# A helical minibinder against a Cohaesibacter Lrp/AsnC regulator

The starting design is a 93-residue minibinder that rests two helices against a leucine-responsive regulatory protein from Cohaesibacter, a transcriptional regulator of the Lrp/AsnC family. All structures and outcomes here are computed predictions, with no experimental check.

Target, possibly a single domain: MMDETDRRLLALLQKDGRRASADLAKVIGLSVSATNDRVRKLIDSGAVRSIEAIVEPSTVGFGVTAFIYVDLDYGCSEEEFVSEVTAIDKVLEVHHVTGTHSYLLKVRERTNQELNAFMATQLKRLPGVKRTETLISLETLKETLSLPF

Starting binder: GKEKEIIEKYRAERKEQVDYFRKGAKNDLKDLRLMREEVIEALKKGDKKQARENAKNFKKKAKQFKNAIVYFKNNLKYIREEFKKEMEEARKQ

The two are predicted to dock like this:
């Protein structure tokens, strides 16, 4: 259960994850020690998921973003599929979705040729994969992990 | 003087952050060691489902510990930067 102070800390850290406890303490009106305790608990509980820089994909040569629907065979082990697909670094998101497909993946690759190779040599070889449907993102108009709370 | 007070403040703040981090880190490293052994034991028994679940828990804890390290480094960086600003201001006077 999260109190109002923890909500304020999460909001501040979401805007700038580099803020120190001494700085945060001034804003929320607590001691540095109490702020340390709260932020550490938010980290340990997983409420702060990560503190990482976000890299612009084109800067590092990733020019293709794709969303891939995946259908699995009814008799397959979904646990094995999930375990293996989540281990692939180029697969950035894995969602178990409703509708006509089982899973939706977000993948980033360098080129369309490399995306085709990934699908043929890695994705379609995963346990249980019956069919895939690939949507190439023509342009990313908005992408954020920031939550409005 | 003023500079000595600033140096002593910096050392105390840094020590507090280091001591706080070390206390939590000791427990985290112990937990990670035990969780790693749980993965190994499940593998020795051939229990693939349990081994996968144990590995997932280990990775989650390791990520949480990595996040704590990043936060600790940010706290130290802030303290160092404030120390530099205070020393520069004091030397101008």
């Amino acid at each position: 259960m999260m109190d109002e102070t923890d909500r304020r800390l999460l909001a501040l850290l979401q805007k700038d994850g580099r803020r120190a406890s001494a700085d945060l303490a001034k804003v929320i009106g607590l001691s540095v020690s109490a702020t340390n305790d709260r932020v550490r608990k938010l980290i340990d509980s997983g409420a702060v998921r990560s503190i990482e820089a976000i890299v612009e994909p084109s800067t590092v040569g990733f020019g293709v973003t794709a969303f891939i629907y995946v259908d699995l065979d009814y008799g397959c082990s979904e646990e094995e599929f999930v375990s293996e697909v989540t281990a692939i670094d180029k697969v950035l998101e894995v969602h178990h979705v409703t509708g006509t497909h089982s899973y939706l993946l977000k993948v980033r690759e360098r080129t369309n040729q490399e995306l085709n190779a990934f699908m043929a040599t890695q994705l379609k070889r995963l346990p249980g994969v019956k069919r895939t449907e690939t949507l190439i993102s023509l342009e990313t108009l908005k992408e954020t992990l920031s939550l409005p709370f | 003087g003023k500079e000595k007070e600033i140096i002593e403040k910096y050392r105390a703040e840094r020590k507090e952050q280091v001591d706080y981090f070390r206390k939590g880190a000791k427990n985290d490293l112990k937990d990670l060691r035990l969780m790693r052994e749980e993965v190994i034991e499940a593998l020795k028994k051939g229990d693939k489902k349990q081994a996968r679940e144990n590995a997932k828990n280990f990775k989650k804890k390791a990520k949480q510990f990595k996040n704590a390290i990043v936060y600790f480094k940010n706290n130290l960086k802030y303290i160092r930067e404030e120390f530099k600003k205070e020393m520069e201001e004091a030397r101008k006077q």

On the binder's first helix, Y20 lies against target N36 and D37, and D28 forms a salt bridge with target R40. The second helix supplies most of the interface, running from K63 beside target S50 to Y78 beside target A20. Each trial edits the template, meaning the best binder so far.

## The aromatic face and its neighbours

Trial 1 combines E16Q and A68M. E16 only grazes target S33, while A68 rests on target R40. The pair ranks higher and becomes the template. Q16 stays peripheral, but M68 reaches target I43 as well as R40, although binder Y71 and N75 each lose a hydrogen bond. Extra hydrophobic packing by methionine is a plausible cause, but neither edit is tested alone.

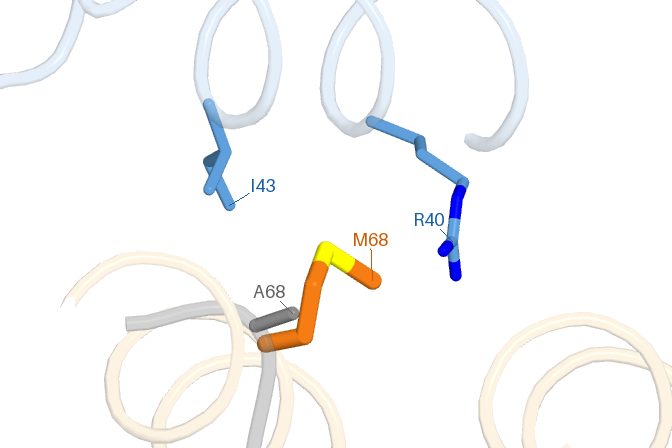
A68M beside target R40 and I43, with the old side chain gray, the new one orange and target residues blue. Dashes in these pictures mark polar contacts in a single prediction; the text follows the consensus of the predictions, so the two can differ.

Trial 2, Y20K, replaces a ring that packs against target N36 and D37 and hydrogen-bonds to D37. It ranks far lower. The binder has no reliable placement, which suggests that a flexible lysine cannot replace the ring's broad surface, even with an acidic partner nearby.

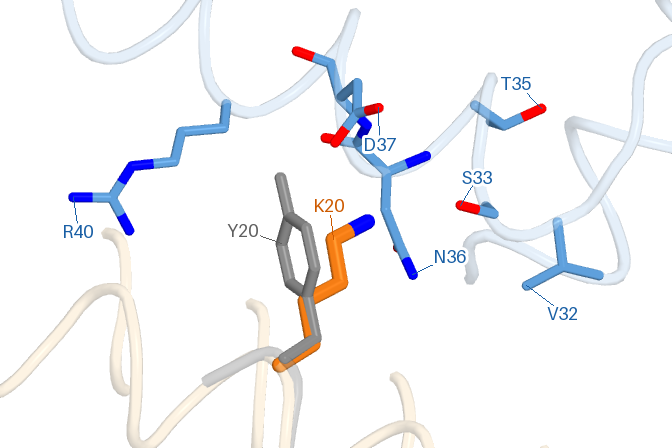
Y20K, overlaid on the template's pose near target N36, D37 and R40.

Trial 3 is Y78I, where tyrosine covers target A20, A22 and D23. The edit is computed to be strongly unfavorable, and no dependable pose emerges. Isoleucine is hydrophobic but short and branched, so it probably cannot span this patch.

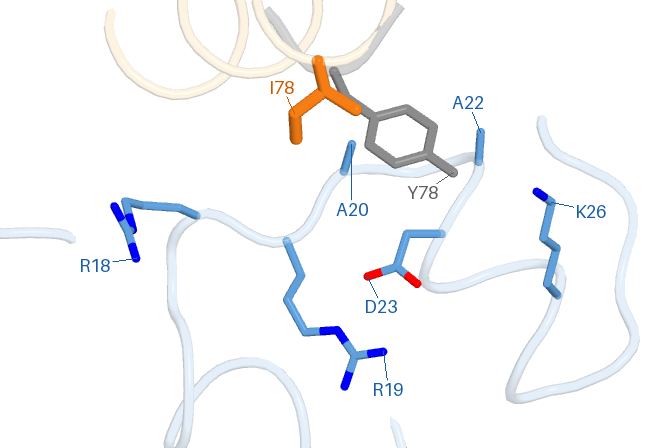
Y78I, overlaid on the template's pose near target A20, A22 and D23.

Trial 4, Y71E, changes a residue that packs against target V39 and I43 and hydrogen-bonds to target S21 and N36. The variant ranks worse. The binder sits differently, and E71 finds no lasting partner, likely because a carboxylate is costly to bury against nonpolar side chains.

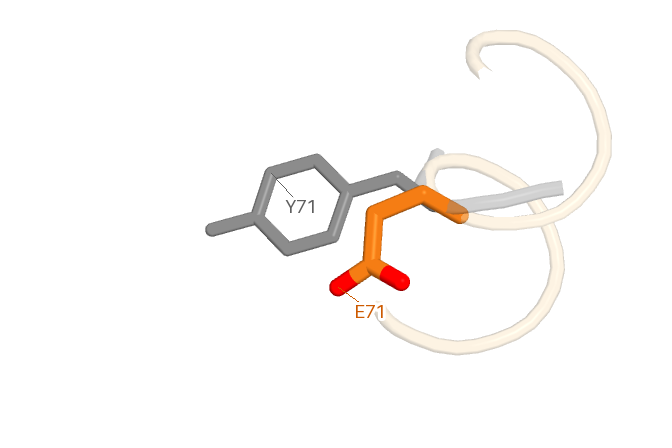
Y71E, with the template overlaid on the variant.

Trial 5 pairs Q17H with Y20W. Q17 brushes target S21, V32 and N36, and Y20 sits on target N36 and D37. The ranking is essentially unchanged, so the template stays. W20 keeps the packing on target N36 and a hydrogen bond to D37, while H17 just reaches target N36. Binder Y71 loses its bond to target S21, and Y78 its contact with target D23. Another aromatic seems acceptable at position 20, at least alongside H17.

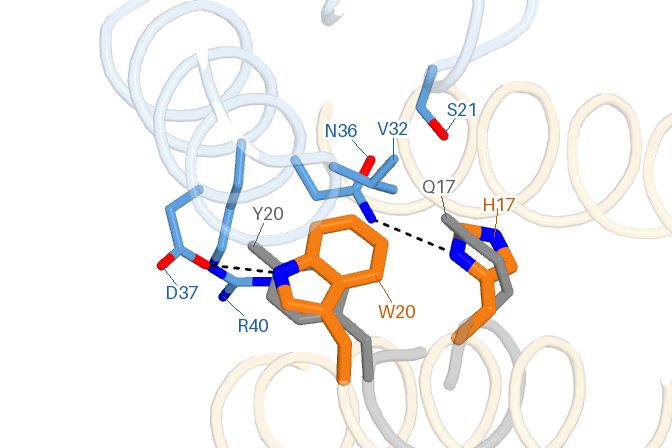
Y20W and Q17H near target S21, N36, D37 and R40.

Trial 6 combines Y20K, at the ring covering target N36 and D37, with Q64Y. Q64 lies against target D44 and hydrogen-bonds to its backbone. The pair is inferior by the score, and its placement is uncertain. Y20K alone already unsettles the pose, so little can be inferred about Q64Y.

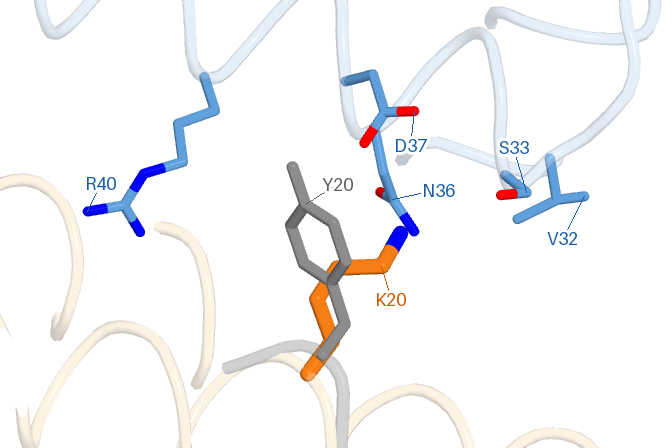
Y20K, overlaid on the template's pose beside target S33, N36 and D37.

Trial 7, Y71R, returns to the tyrosine that touches target V39 and I43 and bonds to S21 and N36. It ranks lower, with no convincing pose. Since both charges fare poorly here, the site seems to prefer a neutral ring with a polar tip.

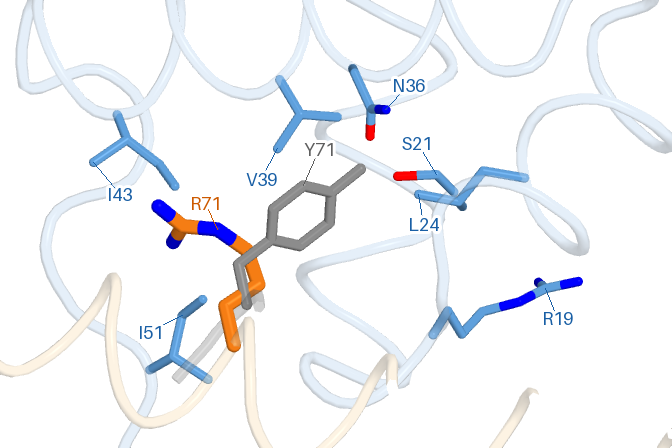
Y71R, overlaid on the template's pose among target S21, N36, V39 and I43.

## Around the target's V48 to E52 loop

Trial 8 makes K63Q, where lysine leans on target S50. The modelled interaction gets much stronger, and the edit joins the template. Q63 itself only skims target R49, S50 and E52. Elsewhere, binder N67 gains a hydrogen bond to the backbone of target V48, and binder Q17 replaces Y71 in bonding to target S21. Removing a positive charge near target R49 may let the helix settle, though Q63's light contacts do not explain so large a gain.

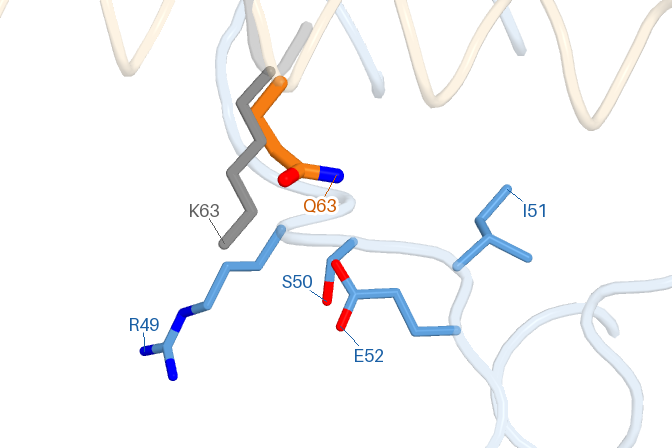
K63Q beside target R49, S50, I51 and E52.

Trial 9 is K66Y, at a lysine in glancing contact with target E52. It ranks worse. Y66 merely brushes target I51, and binder N67 loses its bond to target V48. The lysine may offer an attraction to the glutamate that a ring cannot.

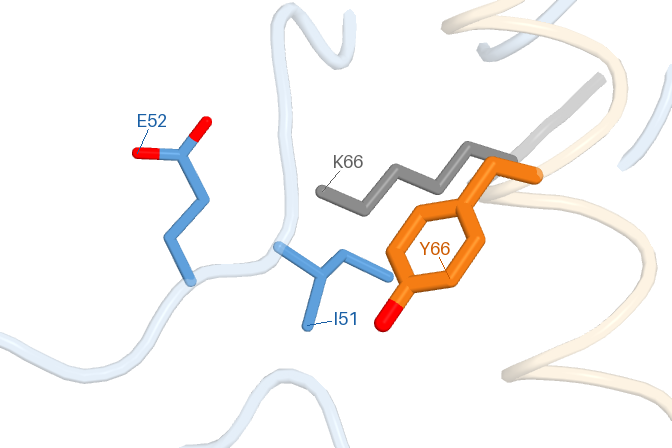
K66Y beside target I51 and E52.

Trial 10, K66E, reverses the charge next to target E52. This is computed to be unfavorable. E66 makes no consistent contact, as might be expected of two acids that repel.

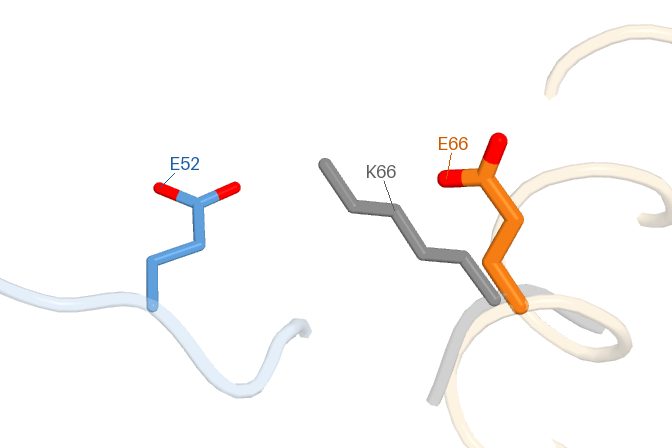
K66E beside target E52.

Trial 11 combines Q17N and Q63W. Q17 now hydrogen-bonds to target S21, while Q63 lightly touches target R49, S50 and E52. The variant ranks far worse and cannot be placed with confidence. Asparagine may be too short for the bond, or tryptophan too bulky for the loop, but the two effects cannot be separated.

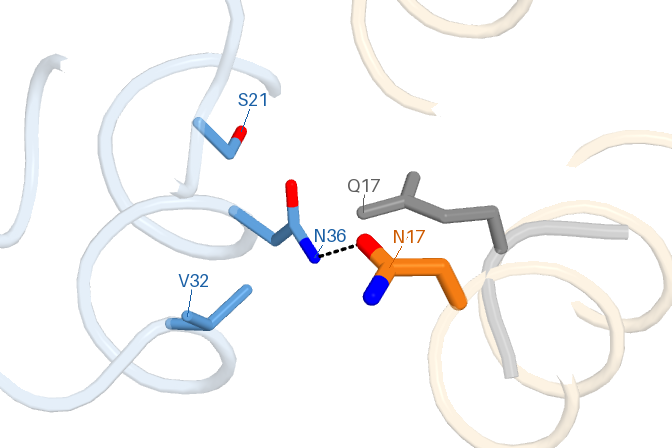
Q17N near target S21, V32 and N36.

Trial 12 tries K66F at the lysine bordering target E52. The modelled interaction gets weaker. F66 grazes target I51, and binder N67 again loses its bond to target V48, although binder K49 gains a salt bridge with target E79. All three replacements remove the positive charge, which is the likeliest common cause.

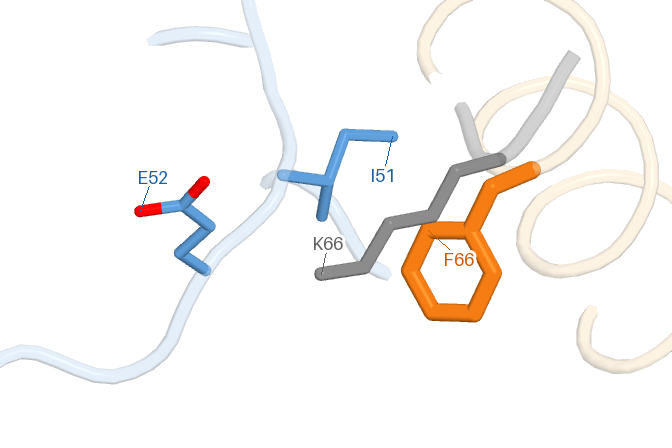
K66F beside target I51 and E52.

Trial 13, N67Q, lengthens a side chain that packs against target I43, S50 and I51 and hydrogen-bonds to the backbone of target V48, R49 and I51. It ranks lower. Q67 keeps the packing but, of those bonds, only the one to I51. Binder V70 also loses its packing on target I51, and binder Y71 replaces Q17 in bonding to target S21. The extra methylene probably pushes the amide out of register with the loop.

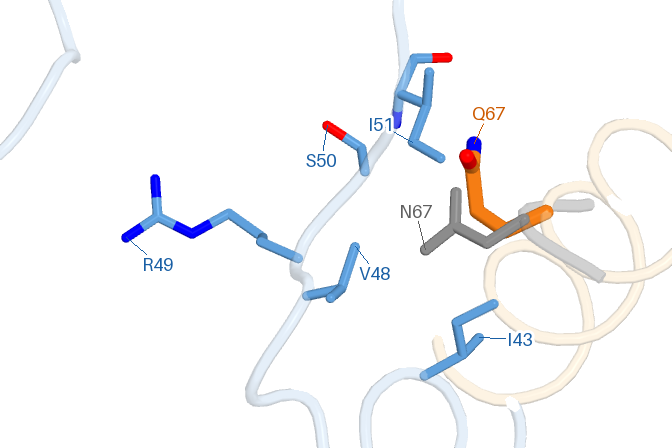
N67Q against target I43, V48, R49, S50 and I51.

## Target S21 and the N36 to I43 helix face

Trial 14 is N75E. The asparagine nestles against target A20 and S21, bonding to both the backbone and side chain of S21. The edit is far inferior by the score. E75 keeps the packing and backbone bond but loses the side-chain bond. Some new contacts appear elsewhere, yet binder Q17 switches from target S21 to N36, and binder G24 and D28 lose their hydrogen bond and salt bridge to target R40. A charged group that cannot donate a hydrogen bond may shift the binder enough to disturb its first helix.

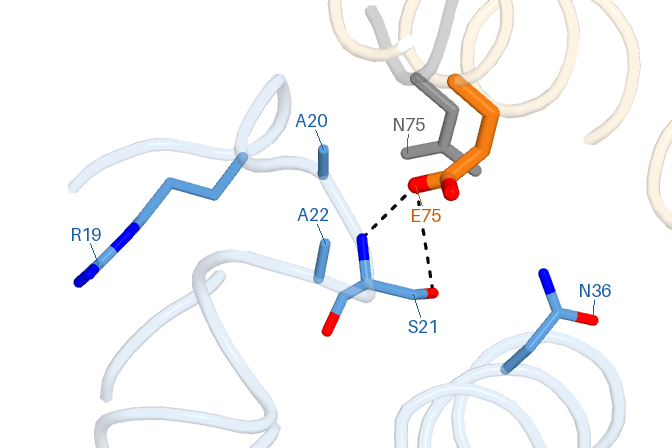
N75E near target A20, S21 and N36.

Trial 15, Y20F, removes the hydroxyl from a tyrosine that packs against target N36 and hydrogen-bonds to target D37 and the backbone of both. It is computed to be favorable and is carried forward. F20 packs against target N36 and R40, and binder Y71 gains packing on target N36. Taken with the lysine and tryptophan variants, this suggests that the ring is what matters. The hydroxyl's bonds may not repay the cost of taking it out of water.

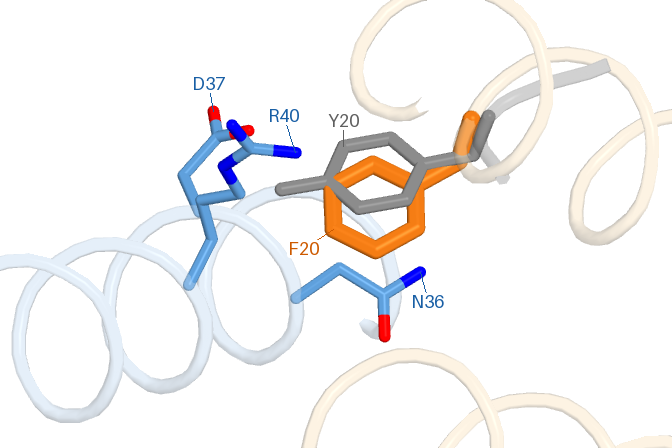
Y20F beside target N36, D37 and R40.

Trial 16 makes M68Y, where methionine spans target R40 and I43. The variant ranks worse. Y68 keeps only the R40 contact, while binder Q64 loses its packing on target I43 and binder Y71 its packing on target N36. A flexible chain probably fits this space better than a rigid ring.

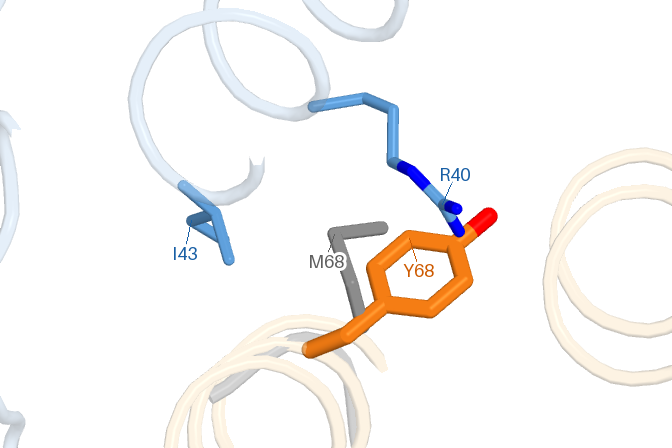
M68Y beside target R40 and I43.

## The whole interface

The best design comes from trial 15 and carries E16Q, Y20F, K63Q and A68M. It ranks far higher than the start, and its interface is confidently predicted.

Final binder: GKEKEIIEKYRAERKQQVDFFRKGAKNDLKDLRLMREEVIEALKKGDKKQARENAKNFKKKAQQFKNMIVYFKNNLKYIREEFKKEMEEARKQ

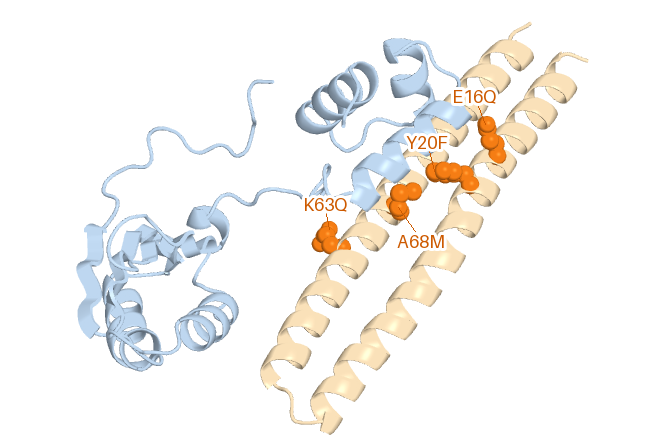
The final complex, with the target pale blue, the binder pale orange and side chains that differ from the start as orange spheres.

The predictions favor a binder with aromatic rings at three sites: phenylalanine at 20 against target N36 and R40, tyrosine at 71 against target S21, N36 and V39, and tyrosine at 78 over target A20 and A22. Methionine at 68 appears to suit target R40 and I43, while binder G24 and D28 supply that arginine's polar partners.

Neutral amides carry much of the rest. Binder N67 has the length to bond along the target's loop backbone, binder N75 and Q17 engage target S21, and binder Q64 meets target D44. At the rim, the predictions prefer glutamine to lysine at 63, but keep lysine at 66 near target E52. They disfavor lysine at 20, either charge at 71, an acid at 75, a longer amide at 67, tyrosine at 68 and isoleucine at 78.